# Shaping a Helical Minibinder Against an Adhesin E-like Domain

A leucine on a β-strand marks this site, offering its side chain for nonpolar packing and its backbone for hydrogen bonding. It belongs to the target, a surface-adhesin protein E-like domain-containing protein from Neisseriales. All structures and binding effects here are computed, not measured.

Target sequence: MTRWSALAAALLAAPPALAADWLVYEAGEALELAIDRDAVWRENGLVHFVNQERFAERRYDKRYNVRYAIRRSEGWADCGRYRYQLVSSSYHSASGRTLYATLFPLQSYNRSWQPVYEGSVADAMLTRVCELGRSAPNKKSPTP

Starting 72-residue minibinder: EEKRRREEEAKKFMEQFNKLFLEFLRGDPEEKRKIMREMEKVLQQFEKFAKENGDEEGEAIVRELWAFLRHR

Backbone model:
């Protein structure tokens, strides 16, 4: 009789920790922008991304009472409509130590697609995310 | 009211989950694995609560958070 092999599905649900591969796509005196190439993939017609902003001078976020040198933002890009949606942000010291992090919770219902204005930092980010997304792996979601 | 009580419980689950996520980002690989298991437990509790109360919005949030964890 056929043996039950359900164990394979459980093993695949625990993704490995991945080392970041930062691709700098803009660099100035005050701000460096990078995308983690290992975090770019396509899924359900969207492109996953992790963006990093590295500031020459520490920034202060009053909402979280955090003074940080690096901000990382995880999200999904809709390259067809040229907009994005954030899932999480994290705030780091210059050495990369995590100082604060937050998910954008669905129960607040204020998580929405963000427009992208020409010439903005988000414009630069989405241009590169969508460029990388064209050759990125396609990860299919499980069928319901 | 029941609706207000359900929203307060969902908020508690989300706050608990966010605190664990911060600790996950701070932890070394061994701590990350331990905290991942804790986040899964919180999600299981949240899922049970949402199903027992017929909270369709809560169930949608749970599905999003499971997808979030799968990408870790």
């Amino acid at each position: 009789m056929t043996r039950w092999s359900a164990l394979a599905a459980a093993l695949l649900a625990a993704p490995p920790a991945l080392a970041a591969d930062w691709l700098v796509y803009e660099a100035g005196e005050a701000l460096e922008l990078a995308i983690d190439r290992d975090a770019v993939w396509r899924e359900n017609g969207l492109v996953h991304f992790v963006n990093q902003e590295r500031f020459a001078e520490r920034r202060y976020d009053k909402r979280y009472n955090v003074r940080y040198a690096i901000r990382r933002s995880e999200g999904w890009a809709d390259c067809g409509r040229y907009r994005y949606q954030l899932v999480s942000s994290s705030y780091h010291s210059a050495s990369g130590r995590t100082l604060y992090a937050t998910l954008f919770p669905l129960q607040s219902y204020n998580r929405s697609w963000q427009p992208v204005y020409e010439g903005s930092v988000a414009d630069a980010m989405l241009t590169r995310v969508c460029e990388l997304g064209r050759s990125a792996p396609n990860k299919k979601s499980p069928t319901p | 009211e029941e609706k207000r009580r359900r929203e307060e419980e969902a908020k508690k689950f989300m706050e608990q989950f966010n605190k664990l996520f911060l600790e996950f980002l701070r932890g070394d690989p061994e701590e990350k694995r331990k905290i991942m298991r804790e986040m899964e437990k919180v999600l299981q509790q949240f899922e049970k609560f949402a199903k027992e109360n017929g909270d369709e919005e809560g169930e949608a949030i749970v599905r999003e958070l499971w997808a979030f964890l799968r990408h870790r």

That leucine is target L103. Binder F17, F21 and F68 gather around it, while binder N18 hydrogen-bonds to its backbone. Helices 1 and 3 supply most of the starting interface. Each round edits the working design, the best sequence so far.

## Round 1: L22V

Introduced into the starting design, L22V produces a predicted gain in binding. On helix 1, leucine rests against target Y100, whereas valine meets both Y100 and A101. The shorter, branched side chain may fit closer to the strand. The edit is carried forward.

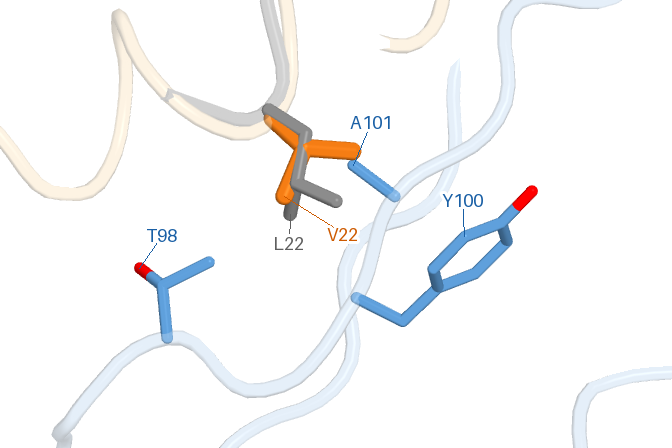
L22V near target T98, Y100 and A101, with the old side chain gray, the new one orange and target residues blue. Only one of the repeated predictions is pictured each time, with dashes for its possible hydrogen bonds; the description keeps to bonds found in a majority of the models.

## Round 2: R33K+I61S+E64I

Judged against the working design, the R33K+I61S+E64I variant's predicted hold is far looser. On helix 3, I61 grazes target P105 and L106, and E64 forms a salt bridge with target R111. R33, on helix 2, has no lasting contact. The variant cannot be placed reliably, so the cause is unclear, and it is dropped.

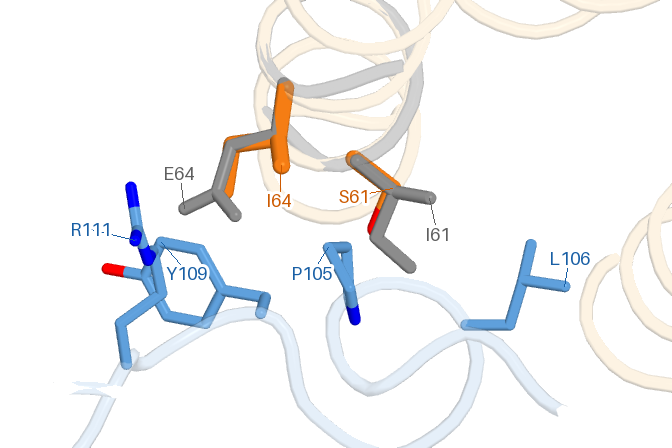
E64I and I61S laid onto the earlier pose, near target P105, L106, Y109 and R111.

## Round 3: M14V+E64R+L65K

The M14V+E64R+L65K variant is predicted to be a far worse binder than the working design. Binder M14 and L65 originally lie against target L106, and E64 pairs with target R111. No dependable pose emerges. Positive charges beside a leucine and an arginine are plausibly unwelcome, though no edit is isolated. None is kept.

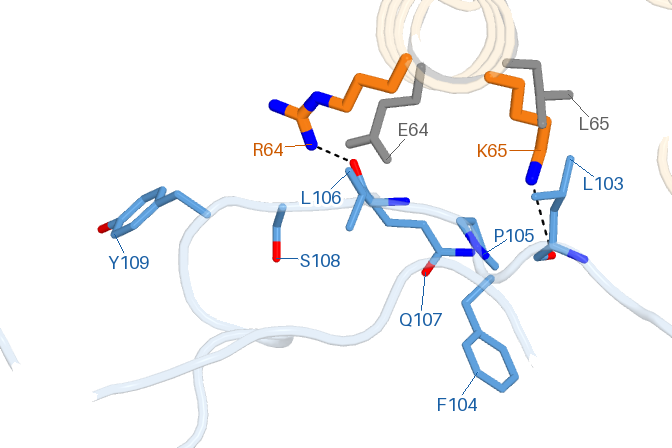
E64R and L65K beside the target stretch from L103 to Y109.

## Round 4: I61S

For I61S alone, the computed result is a loss of binding relative to the working design. Serine trades light contact with target P105 and L106 for a hydrogen bond to target Q107. In this setting, that bond may not repay the lost nonpolar surface. Isoleucine stays.

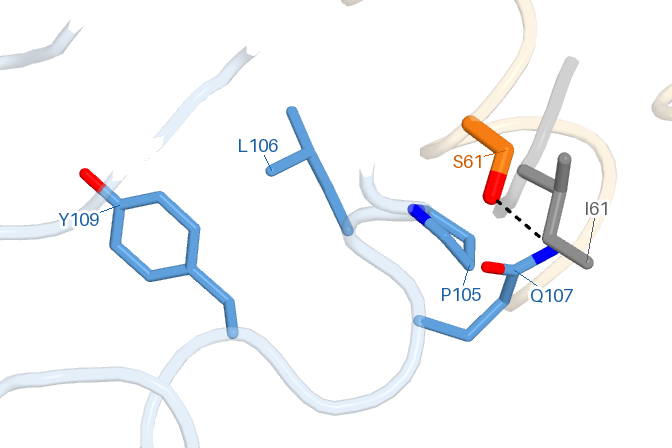
I61S with target P105, L106, Q107 and Y109.

## Round 5: L25F+R26K+F68D

Introduced into the working design, L25F+R26K+F68D produces a large predicted loss. Beforehand, L25 touches target T98, R26 bonds to the backbone of target T98 and L99, and F68 covers target V87 and L103. Aspartate seems ill suited to that greasy patch, but the variant's placement is uncertain and any edit could contribute. It is discarded.

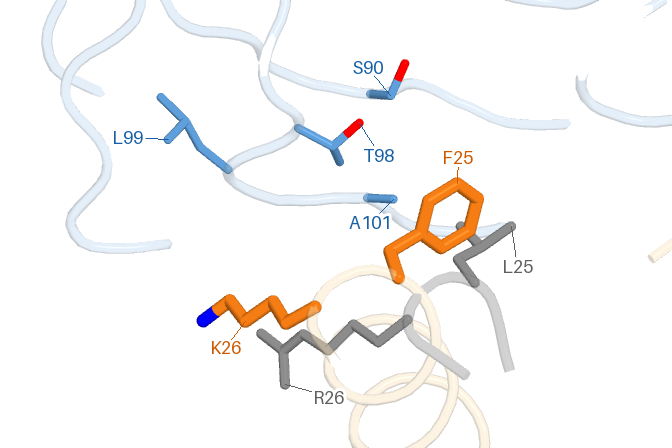
L25F and R26K near target S90, T98, L99 and A101.

## Round 6: E64I

With E64I, the modelled hold is neither firmer nor looser than the working design's. The salt bridge to target R111 gives way to packing against target P105, S108 and Y109. Binder E57 and I61 also settle against target L106, and binder R70 against target P144. New packing apparently offsets the lost charge pair. The edit is not adopted.

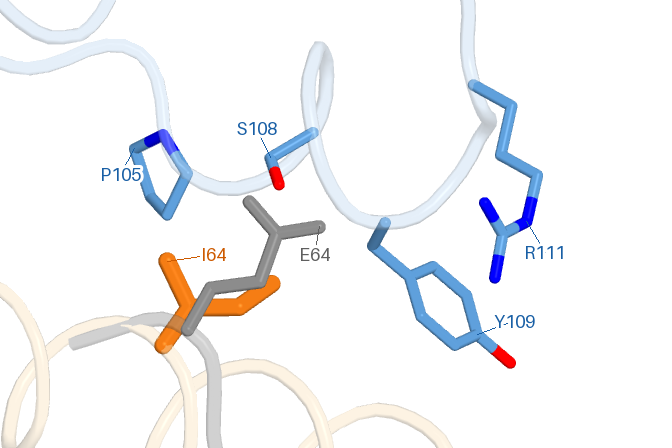
E64I among target P105, S108, Y109 and R111.

## Round 7: E64V

The E64V variant is predicted to bind about as well as the working design. Valine also gives up target R111, touching P105 and S108 instead, while binder I61 closes on target L106. The salt bridge again appears replaceable by nonpolar contact, but without a gain E64 remains.

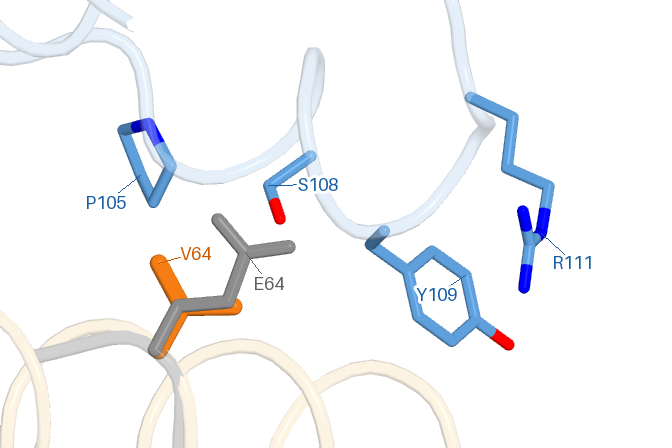
E64V among target P105, S108, Y109 and R111.

## Round 8: A10I+Q45E+A67R

For A10I+Q45E+A67R, the computed result is a gain in binding over the working design. Binder positions 10 and 45 make no lasting target contact before or after. On helix 3, R67 reaches target W76, which alanine does not. Arginine's long chain and flat cationic tip suit an aromatic ring, making this a plausible but unisolated source of the gain. All three edits are kept.

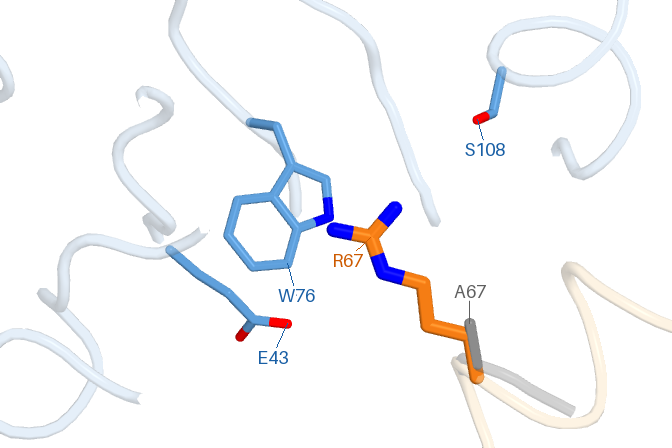
A67R with target E43, W76 and S108.

## Round 9: M14A+E64N+L65I

Introduced into the working design, M14A+E64N+L65I produces a large loss in predicted binding. Position 14 moves from target P105 to L106, which I65 also meets, while position 64 now lacks a steady partner in either form. Binder N18 and F68 gain packing, but N18 loses its bond to the target A101 backbone and binder H71 leaves target W76. The smaller residue at 14 may alter how the helices sit. The set is rejected.

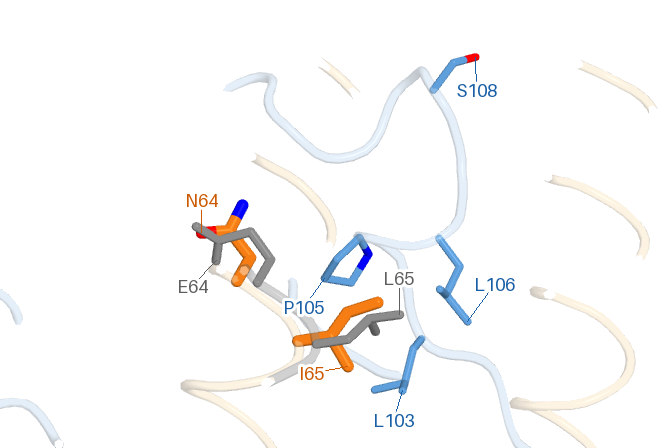
E64N and L65I near target L103, P105, L106 and S108.

## Round 10: M14Q+F21L+I61S

Judged against the working design, the M14Q+F21L+I61S variant's predicted hold is firmer. Where methionine touched target P105, Q14 bonds to the target L103 backbone and leans on L106. L21 keeps target A101 and L103 but releases S88. S61 replaces packing on target P105 with hydrogen bonds to its backbone and to target R111.

Binder F17 and F46 also gain target L106, although backbone bonds to target A101 and L99 disappear. Since I61S alone was unfavorable earlier, its effect may depend on its neighbors, or the other edits may outweigh it. All three are carried forward.

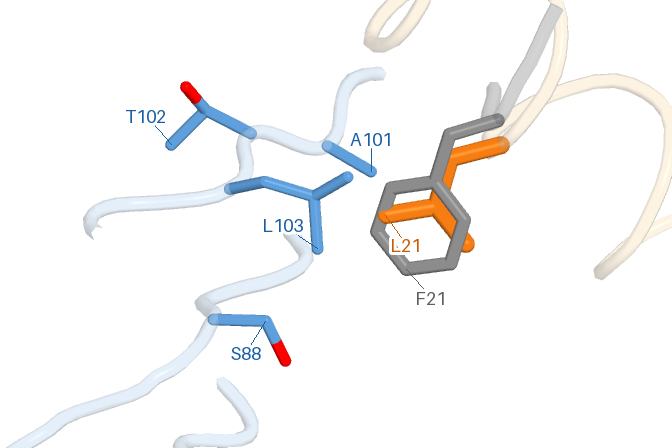
F21L with target S88, A101, T102 and L103.

## Round 11: K48E

The K48E variant is expected to be about as good a binder as the working design. Neither residue at this helix 2 position steadily touches the target, which probably explains why reversing the charge matters little. K48 is retained.

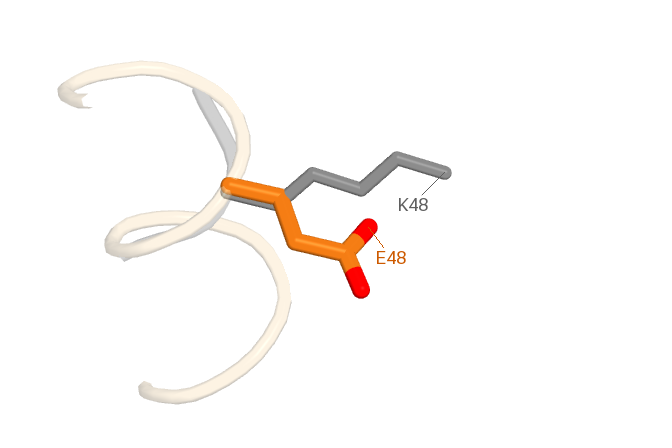
K48E, with no target residue close enough to be drawn.

## Round 12: F17L

For F17L, predicted binding is on a par with the working design. Both side chains reach from helix 1 to target L103 and L106, suggesting that nonpolar bulk suffices here without an aromatic ring. F17 stays.

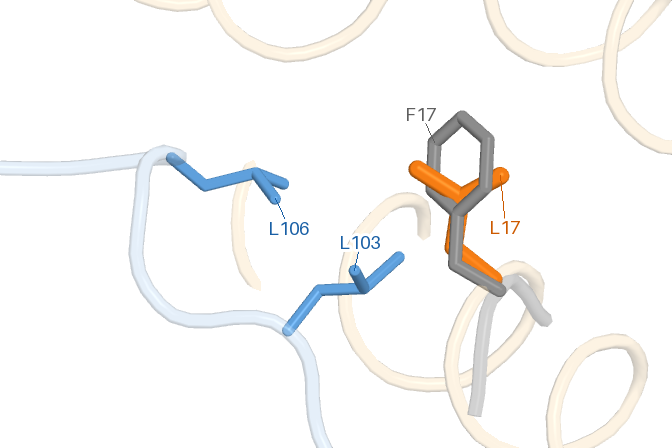
F17L against target L103 and L106.

## Round 13: L25P

Introduced into the working design, L25P produces a steep predicted loss in binding. Leucine rests on target T98, while the proline variant finds no reliable placement. Proline lacks the amide hydrogen that a helix uses, so it may distort helix 1 as well as remove packing. It is discarded.

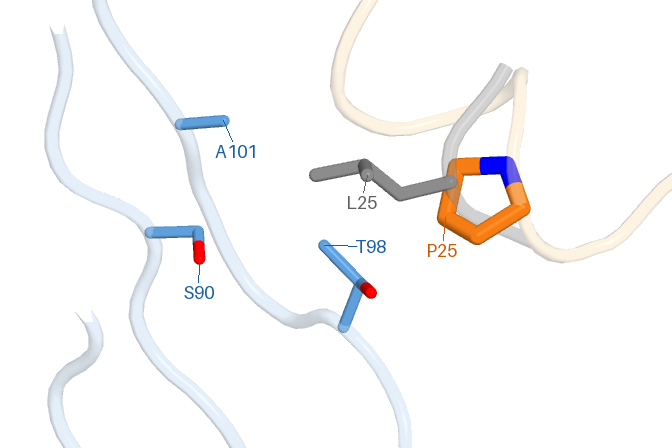
L25P laid onto the earlier pose, near target S90, T98 and A101.

## Round 14: F49Y+A60K+V62A

The modelled hold of F49Y+A60K+V62A is far looser than the working design's. None of the original residues steadily touches the target, and afterward K60 only brushes target R111. Yet the pose shifts: binder Q14 and F17 lose target L106, R67 loses target W76, and S61 picks up target Q107. Altered packing between helices 2 and 3 may be responsible. The edits are dropped.

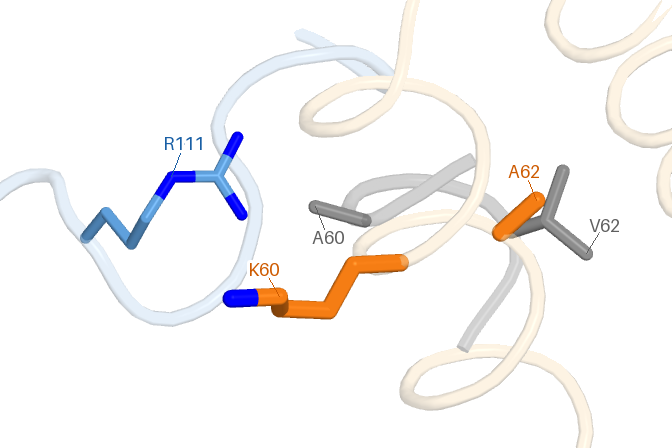
A60K and V62A with target R111.

## Round 15: R26S+E64D+F68Y

The R26S+E64D+F68Y variant is predicted to bind far worse than the working design. S26 only grazes target T98, losing arginine's backbone bond, and binder N18 loses its bond to the target L103 backbone. D64 adds a salt bridge to target R111, while Y68 keeps phenylalanine's partners. The lost backbone bonds may outweigh the new charge pair. Nothing is kept.

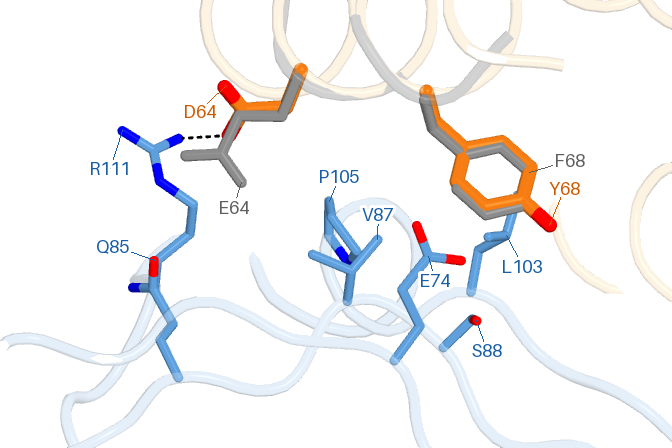
F68Y and E64D near target E74, V87, L103, P105 and R111.

## Round 16: H71F

For H71F, the computed result is a large loss of binding relative to the working design. At the end of helix 3, histidine nestles against target W41 and P142 and hydrogen-bonds to target E43. Phenylalanine retains only W41. This spot seems to need a ring that also offers a polar group, and H71 remains.

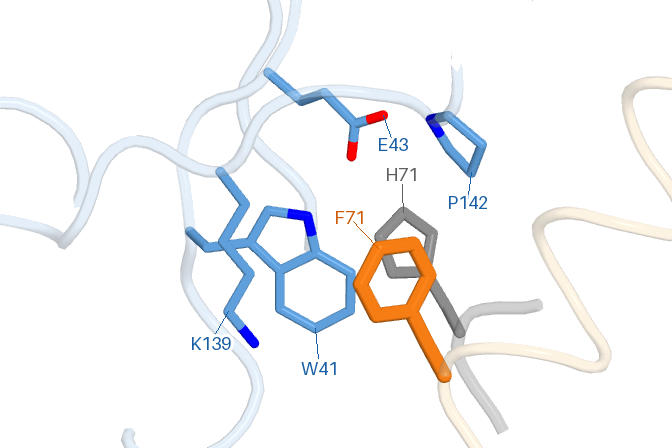
H71F with target W41, E43, K139 and P142.

## Round 17: R26F+F46I+A60V

Introduced into the working design, R26F+F46I+A60V produces a large predicted loss. R26 bonds to the target T98 backbone despite the like charge of target R97 nearby, F46 reaches from helix 2 to target L106, and A60 has no steady partner. Disturbing either contact could matter, but without a trustworthy pose the cause stays open. The variant is rejected.

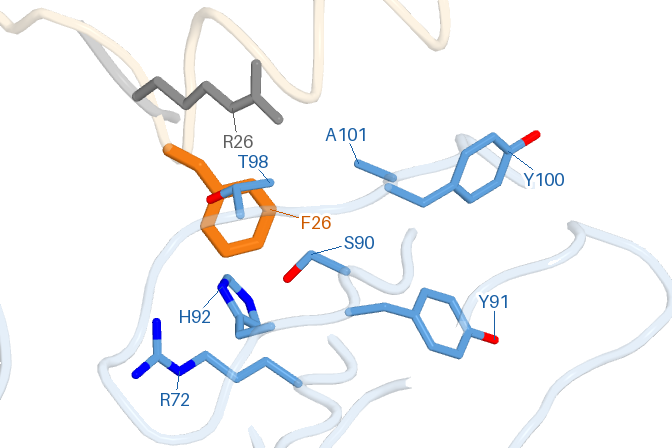
R26F laid onto the earlier pose, near target S90, H92, T98 and Y100.

## Round 18: E57V+R67K+R70E

Judged against the working design, the E57V+R67K+R70E variant's predicted hold is far looser. V57 gains target Y109, and position 70 keeps target P142. K67 also keeps P142, but loses arginine's salt bridge to target E43 and its contact with W76. Positive charge alone may be insufficient at 67, although that edit is not isolated. The set is not adopted.

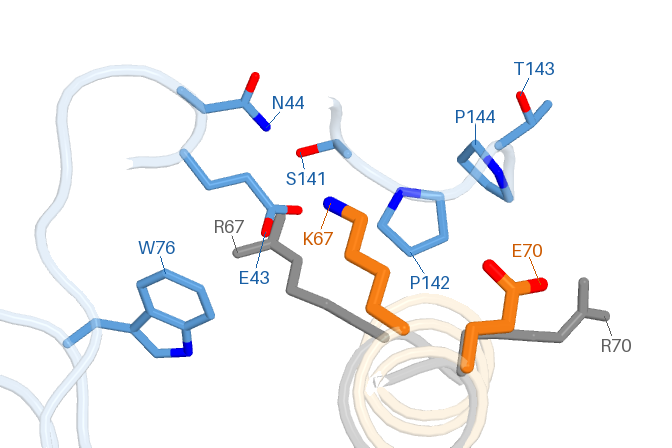
R67K and R70E near target E43, W76, P142 and P144.

## What the target asks of a binder

The best design is that of round 10, which carries A10I+M14Q+F21L+L22V+Q45E+I61S+A67R. It is predicted to bind far better than the start, with a confidently modelled interface.

Final sequence: EEKRRREEEIKKFQEQFNKLLVEFLRGDPEEKRKIMREMEKVLQEFEKFAKENGDEEGEASVRELWRFLRHR

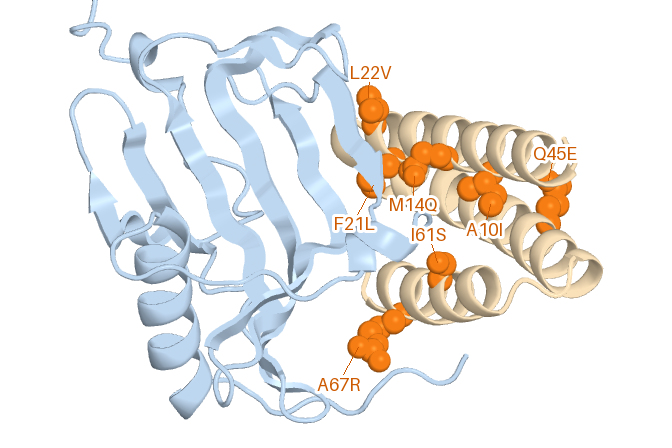
The final complex, with the target pale blue, the binder pale orange and side chains that differ from the start as orange spheres.

The predictions favor nonpolar cover over target L103 and L106, supplied by binder F17, L21, F46, L65 and F68, with leucine serving equally at 17. Along the strand, they prefer compact valine to leucine at binder position 22, with L25 against target T98. Around this patch, the favored design uses polar Q14, N18, R26 and S61 to bond to the target backbone, although serine at 61 succeeds only alongside other edits.

Near target W41, E43 and W76, the predictions favor side chains that combine packing with polar bonding, namely binder R67 and H71, while binder R72 pairs with target E74. Binder position 48 tolerates charge reversal, and 64 accepts isoleucine or valine in an earlier design.

The clearest things to avoid are proline at 25 and phenylalanine at 71. Combined edits argue more tentatively against charges at 65 or 68, replacing R26 or R67, and disturbing residues that may brace the helices.